# Side-chain chemistry at the interface of a minibinder and a heme-degrading domain protein

The target is a heme-degrading domain-containing protein from Bacillota, possibly a single domain of it, with the sequence: MENYYNYFVNKGNHPNKLDILKEEHKYIFEYFNLQTAALIMDKIIDEAKYYNRPFAARIVYNNKIIRQCFVNSYNEESIKWLGRKERVCLETKHSSYFIFLDNIDTHNYNQMIFDEEYGLCGGSFPIFIKGVPAGAITVTGLRPHEDHQVIVKALEKLF

The starting design is a 65-residue minibinder: MREIVEEVVGYFKDMSNDEQRQALKKNKEPVAASLAAIKANADVPDITDSEFKILLKLRVMIEQL

Predicted complex (target, then binder):
Amino acid sequence: MENYYNYFVNKGNHPNKLDILKEEHKYIFEYFNLQTAALIMDKIIDEAKYYNRPFAARIVYNNKIIRQCFVNSYNEESIKWLGRKERVCLETKHSSYFIFLDNIDTHNYNQMIFDEEYGLCGGSFPIFIKGVPAGAITVTGLRPHEDHQVIVKALEKLF
Amino acid sequence: MREIVEEVVGYFKDMSNDEQRQALKKNKEPVAASLAAIKANADVPDITDSEFKILLKLRVMIEQL
Repeated sequence: MENYYNYFVNKGNHPNKLDILKEEHKYIFEYFNLQTAALIMDKIIDEAKYYNRPFAARIVYNNKIIRQCFVNSYNEESIKWLGRKERVCLETKHSSYFIFLDNIDTHNYNQMIFDEEYGLCGGSFPIFIKGVPAGAITVTGLRPHEDHQVIVKALEKLF
Repeated sequence: MREIVEEVVGYFKDMSNDEQRQALKKNKEPVAASLAAIKANADVPDITDSEFKILLKLRVMIEQL
């Protein structure tokens, strides 16, 4: 039941944030290199093609963009949105979707909603290597819950 | 429903946070009705991240008023 409005208004129909947290604990890498990033990006592109919309993705590792792609067209606003979602993920060490859902209950991140440098919505997922934070996988171009799911489906195929 | 999203977002998008709050105080009921209509309609397929951010901000501002 992926009702788009559940992610805007939060009245009882959005996913349980604890299930998103379980995804984050499940997809912890034992090993990560440039080939790992290339495989992740290939799977993201495969998932994104289904939507036939302008789509962008990037992978940051140790504060460097090591992969970036555009699918179905280029959109400069997408680069800005990759950065906004990524900042939530890198600063909190959680997926941007988890932080959006957590904020519904806690209001601990309302400041991010009012700051144009943050994107409190689905589409960024942390990279942990042997339990240590190392970067982020970020996508934009679909609805926020769909952006999150594209990353999770790509990771499922590697784990 | 695209028309309602575009109208609300277009009205608020070029304002600072404080300007948005002041405009919202003067227009609370119409904006709340528009947000409720957007919520009630499952056929808003193309909400962008930028539109989502503005709509979420307005939703939170309404809760604070």

All structures and changes in binding described here are computational predictions rather than experimental observations.

The binder meets the site mainly through its helix 4. At one end of this helix, D49 and S50 face the target's W81, with K85 and T140 also within reach of D49. In the middle, F52 and L56 lie against a nonpolar surface formed by the target's F8, F100, I113, C121 and P144, while K53 reaches the target backbone between M112 and Y118. Further along, K57, V60 and M61 gather around the target's F114. Each trial makes substitutions in the baseline, the best design up to that point, and is compared with it.

## The edges of the interface

Carrying N17F/K39L, the complex is predicted to be much less stable than the baseline. N17, in binder helix 2, touches the target's F114 and hydrogen-bonds to its backbone. Phenylalanine keeps the nonpolar contact but cannot make that bond. In helix 3, L39 reaches the target's N3 and Y4, where lysine had no steady partner. The binder's I47 also gains the target's Y7, while the backbone of binder P45 loses its bond to the target's R53. The added packing may not repay the lost polar contacts, and the starting design remains the baseline.

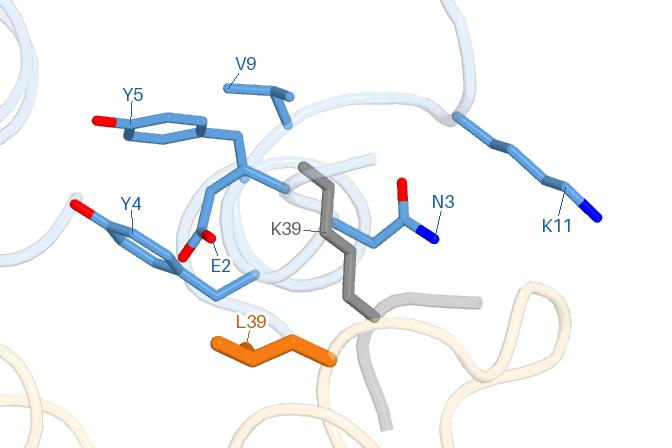
K39L near the target's N3 and Y4, with the old side chain in gray, the new one in orange and target residues in blue. Only one of the repeated predictions is pictured each time, with dashes for its possible hydrogen bonds; the description keeps to bonds found in a majority of the models.

With I47V/M61L, predicted binding holds at about the baseline level. In the loop before helix 4, the shorter valine leaves the target's F8 and only grazes R143 and P144. Leucine at 61 rests on the target's F114 as methionine did. The binder shifts and P45 again loses its bond to the target's R53, so these loop contacts seem dispensable here. Neither substitution is kept.

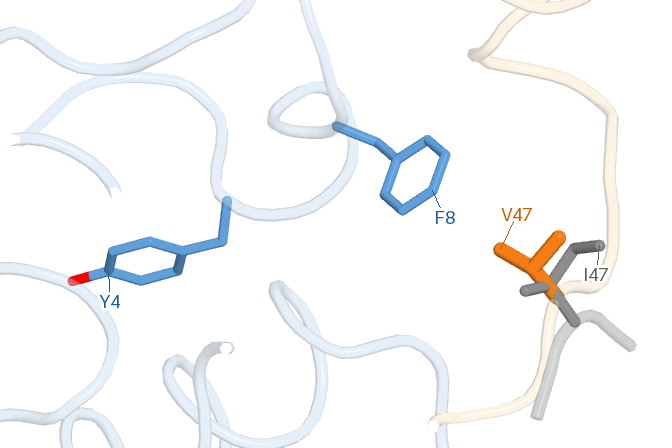
I47V shown with the target's Y4 and F8.

## Helix 4 and the loop before it

D49Q/K53L is likely detrimental to binding in the model. The binder's D49 forms a salt bridge with the target's K85 and a hydrogen bond to T140, although it sits near the like charge of D147. Glutamine gives up the salt bridge but hydrogen-bonds to all of these and to the L142 backbone. Leucine at 53 retains contact with the target's W81 but loses E116 and the lysine's bonds to the backbone of M112, I113, D115 and Y118. The binder shifts, its D46 pairs with the target's R143, and its P45 and S50 lose their hydrogen bonds. Removing an amine so well suited to backbone carbonyls is a plausible cause, though the trial does not isolate it.

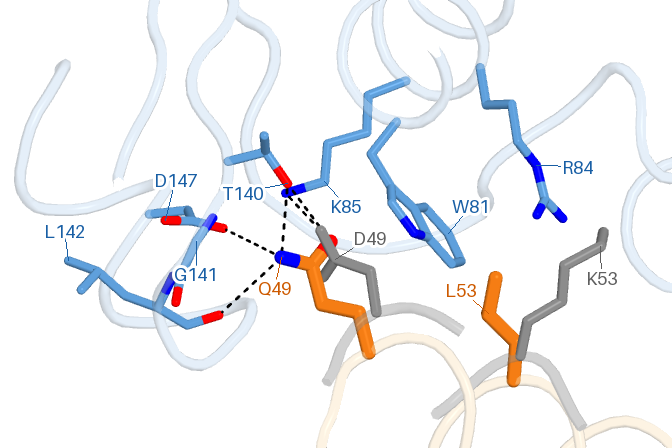
D49Q/K53L shown with the target's W81, K85, T140, L142 and D147.

The affinity of the D49G/L55M variant is estimated to be lower than that of the baseline. Glycine has no side chain to offer the target's K85 or T140, hardly meets W81, and generally destabilizes helices. Methionine at 55 makes only glancing contact with the target's F8, which leucine lay against, and the binder's F52 loses P144. Both the polar and the nonpolar parts of the interface thin out, and either could explain the decline.

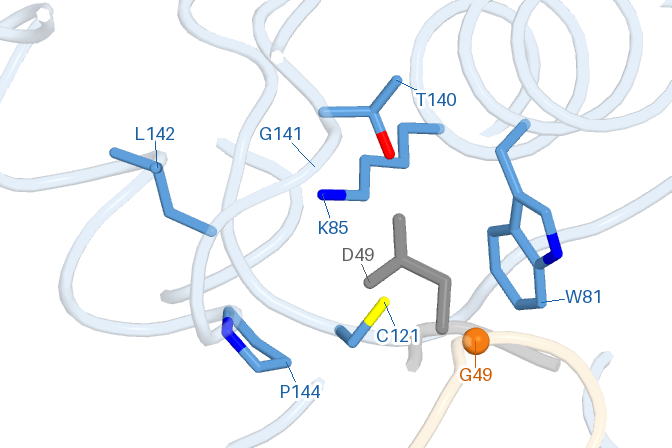
D49G shown with the target's W81, K85 and T140.

According to the model, I47L/V60I likely diminishes binding. L47 still meets the target's F8 and I60 still meets F114, and the only contact lost is the bond from binder P45 to the target's R53. That bond also disappeared without penalty in I47V/M61L, so the contacts do not explain this result.

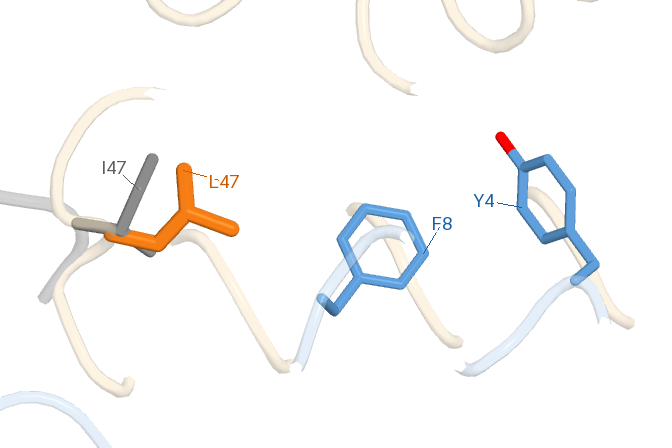
I47L beside the target's Y4 and F8.

S50D/F52Y is predicted to bind far more loosely than the baseline. The variant cannot be placed reliably on the target, so only the old contacts offer guidance. The binder's S50 hydrogen-bonds to the target's W81, and aspartate would bring a negative charge near the target's E77. F52 lies among the target's F8, F100, C121 and P144, where a tyrosine hydroxyl might be buried without a partner. Either substitution could be responsible.

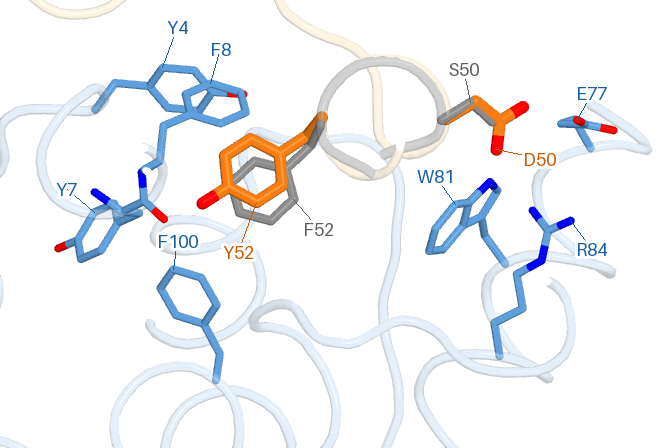
S50D/F52Y laid onto the baseline pose, with the target's F8, E77, W81 and F100.

Carrying D49S/L55F, the modelled complex appears much less stable than the baseline. Again no dependable binding arrangement emerges. Serine is uncharged and probably too short to replace aspartate between the target's K85 and T140, while phenylalanine at 55 may crowd the target's F8. Glutamine, glycine and serine at 49 have now each accompanied a decline. This suggests that the salt bridge matters, although each came with a second substitution.

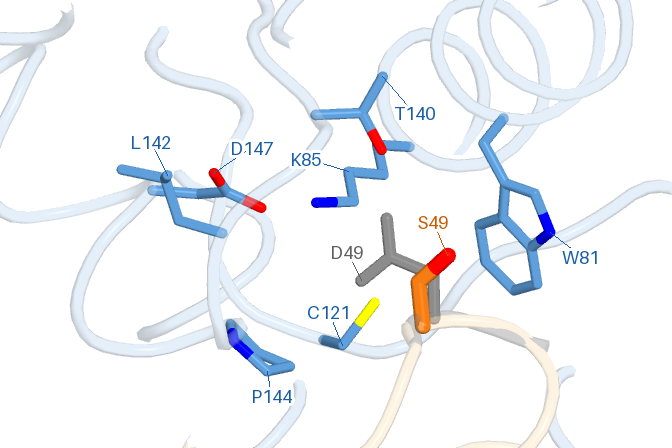
D49S laid onto the baseline pose, with the target's W81, K85, T140 and D147.

For A37T/K57E, predicted binding worsens sharply. The position of the binder on the target becomes uncertain. A37, in helix 3, has no steady target contact, but a β-branched threonine could strain its helix. The binder's K57 lays its long aliphatic stem on the target's I113 and F114. Glutamate shortens that stem and reverses the charge near the target's acidic D115 and E116, which may be unfavorable. The baseline is still the starting design.

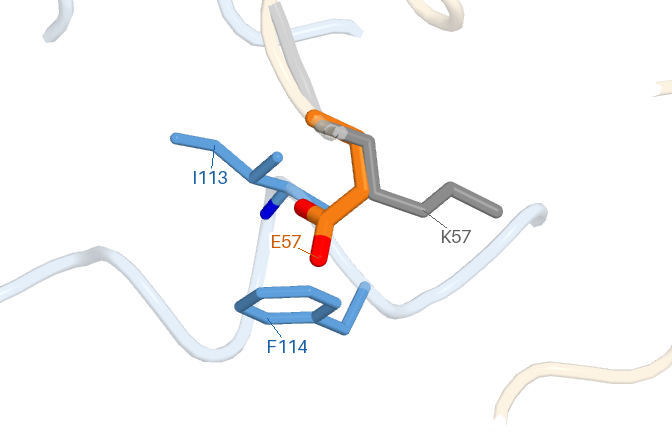
K57E laid onto the baseline pose, with the target's I113 and F114.

## The binder's outer positions and the face of helix 4

M1E/R21L is likely beneficial for binding, by the model's estimate. Position 1 has no steady target contact as either residue. R21, in helix 2, only brushes the target's F114, and leucine has no lasting contact at all. The differences appear elsewhere: the binder's L56 gains the target's Y5 and its R59 gains F8, while P45 loses its bond to the target's R53. The effect is presumably indirect, perhaps through the way the binder's helices settle together. M1E/R21L becomes the baseline.

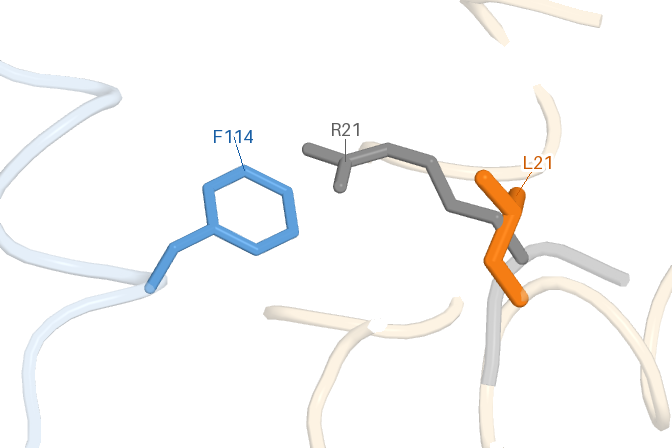
R21L near the target's F114.

The affinity of the L56F/E63A variant is estimated to be far below that of this new baseline. The binder's L56 touches the target's Y5, F8, F100 and I113, and phenylalanine keeps all but Y5. Alanine at 63 gains the target's Y4, where glutamate had no steady partner. Such modest changes do not readily account for so large a decline, although a rigid ring may fit this space less well than leucine.

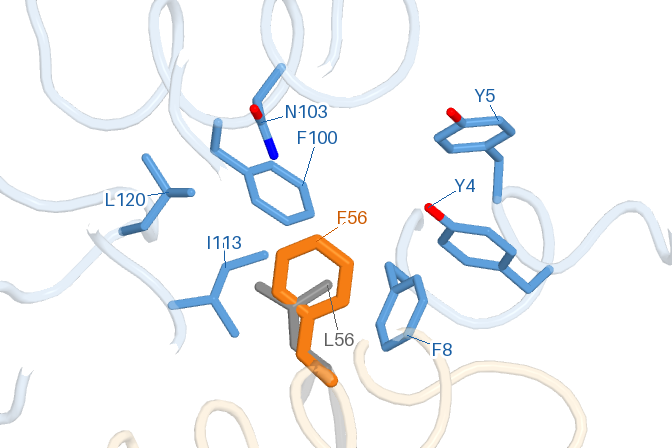
L56F among the target's Y5, F8, F100 and I113.

The model suggests that T48E/M61Y greatly diminishes binding. It finds no convincing placement for the variant. The binder's T48 makes only slight contact with the target's R53, and glutamate there could disturb the turn into helix 4 despite its complementary charge. Position 61 meets the target's F114 as either methionine or leucine, but tyrosine may be too bulky. The two effects cannot be separated.

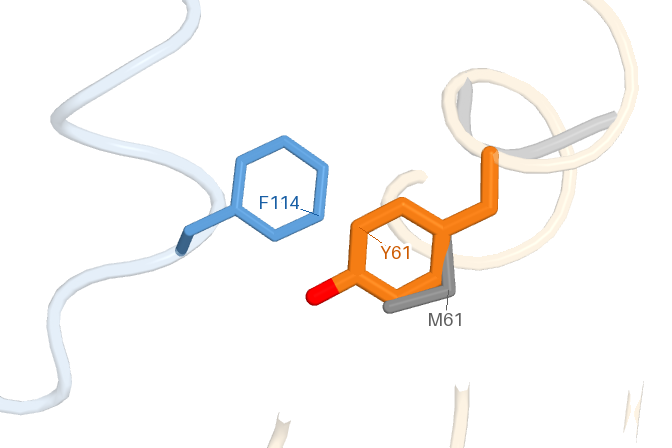
M61Y laid onto the baseline pose, beside the target's F114.

F52Y/K57I is predicted to be much weaker than the baseline. Tyrosine at 52 keeps the target's C121 and P144 but loses F100. Isoleucine at 57 preserves the contacts with the target's I113 and F114, though without the positive charge. Both trials containing F52Y fare very poorly, consistent with a pocket that disfavors the hydroxyl. The same is true of both that remove K57, however, so the cause remains shared or uncertain.

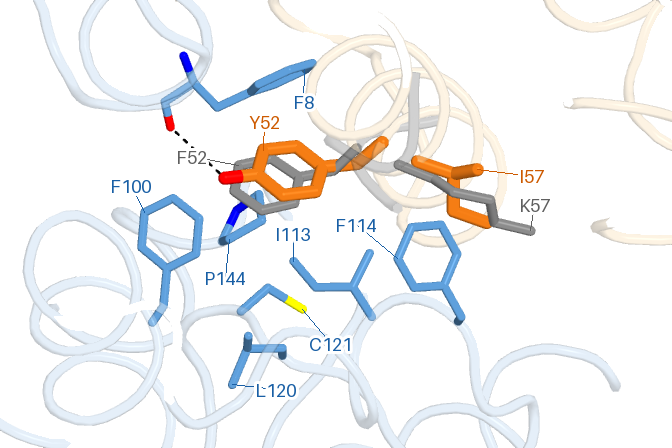
F52Y/K57I shown with the target's F100, I113, F114, C121 and P144.

Carrying E3K/L35E, the complex is computed to be more stable than the baseline. Neither position, in helices 1 and 3 respectively, contacts the target steadily before or after. Instead the contacts around the binder's loop rearrange. The backbone of P45 now bonds to the target's R53 and R143, while A42 loses its backbone bond to R143 and D46 its salt bridge with R53. The altered charges may influence the binder's own structure, but the contacts give no clear explanation. Both substitutions join M1E/R21L in the baseline.

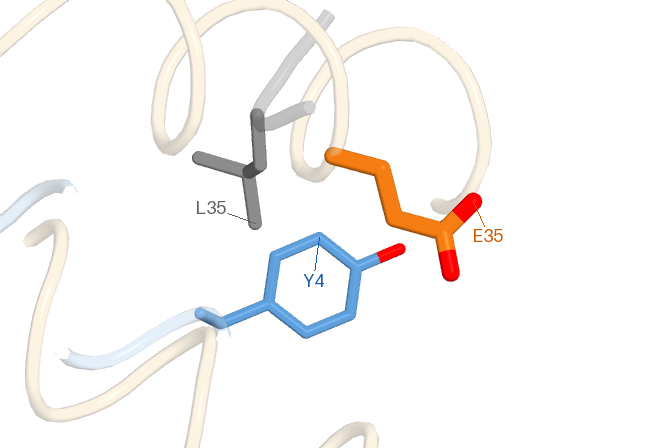
L35E shown with the target's Y4.

## Helix 3 beside the target's Y7 and F8

For N41Q/I47V, predicted binding is essentially unchanged. The binder's N41 scarcely reaches the target's F8, whereas the longer glutamine lies against it and hydrogen-bonds to the Y7 backbone. Valine at 47 trades isoleucine's contact with the target's R143 for faint ones with R53, L142 and R143. A gain and a loss may cancel, or both may be minor, as the earlier neutral trial with I47V hints. The baseline stands.

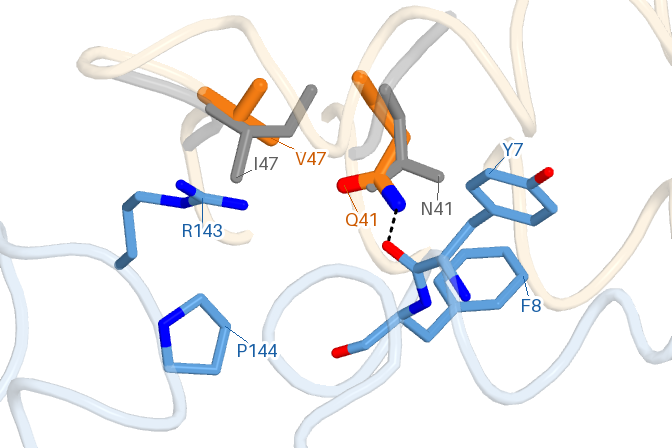
N41Q/I47V shown with the target's Y7, F8 and R143.

N41Q/R59Q is likely neutral for binding in the model. Q41 makes the same new contacts with the target's Y7 and F8, and the binder's P45 loses its bond to R143. Glutamine at 59 lies on the target's Y4 and F8 just as arginine did, suggesting that this position contributes through its aliphatic stem more than its charge. The variant is not adopted.

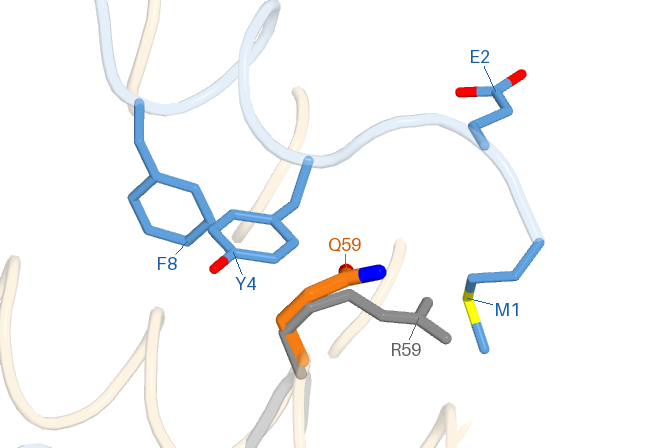
R59Q beside the target's Y4 and F8.

The affinity of the L21R/N41Q variant is estimated to be far lower than that of the baseline. The restored R21 has no steady target contact, but the binder moves. Q41 now bonds to the target's H145 and N13 backbone, and the binder's I4, F12 and V44 meet the target's Y4, Y5 and Y7, respectively. Binder N17 loses its bond to the target's F114, and P45 its bonds to R53 and R143. Since N41Q appeared in two neutral trials, the return to arginine is the likelier cause, in keeping with the earlier gain from M1E/R21L. An effect specific to this pairing is also possible.

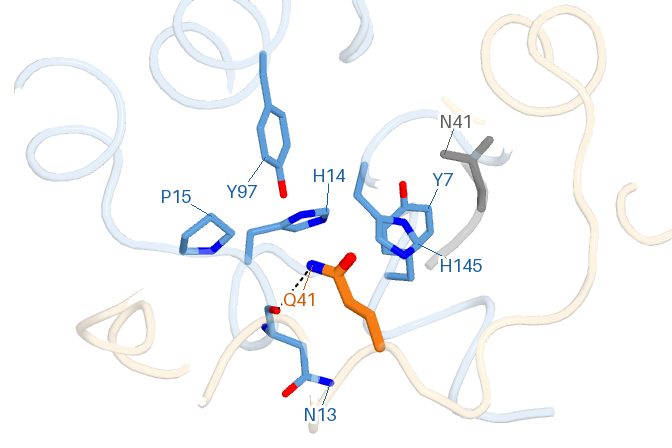
N41Q with the old binder laid onto the new pose, near the target's N13 and H145.

## The interface as a whole

The best design carries M1E/E3K/R21L/L35E and is predicted to bind far better than the starting design, with a confidently modelled interface. Its sequence is: ERKIVEEVVGYFKDMSNDEQLQALKKNKEPVAASEAAIKANADVPDITDSEFKILLKLRVMIEQL

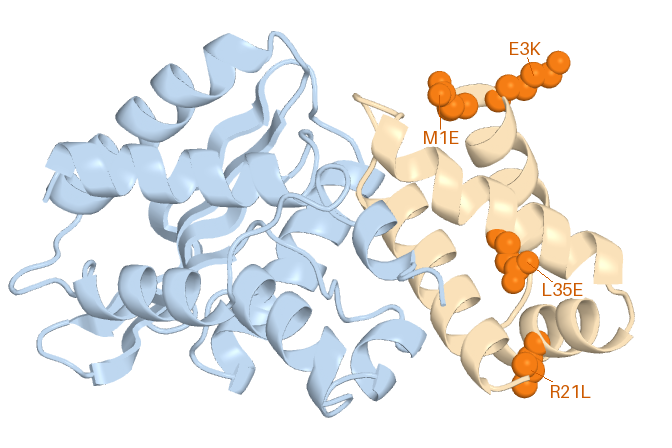
The final complex, with the target in pale blue, the binder in pale orange and the side chains that differ from the start as orange spheres.

None of the retained substitutions contacts the target steadily. Helix 4 keeps its original sequence, with S50 now also bonding to the target's E77 and K57 pairing with E116. Helix 3 adds I38 against the target's Y4 and F8, K39 against Y7, and a salt bridge from D43 to K11.

Because the substitutions came in pairs, preferences at single positions are inferences. The predictions favor a nonpolar center, with phenylalanine at binder position 52 and leucine at 56 against the target's F8 and F100. Around it they favor aspartate at 49 for the target's K85 and T140, serine at 50 for E77 and W81, and lysines at 53 and 57 for the stretch from I113 to Y118. The target's F114 is best served by valine at 60, methionine or leucine at 61, and asparagine at 17 for its backbone. Valine at 47 and glutamine at 59 appear tolerated, and leucine seems preferable to arginine at 21. The predictions disfavor larger aromatic side chains on the binding face, acidic residues at 50 or 57, and exchanging the charged anchors for neutral residues.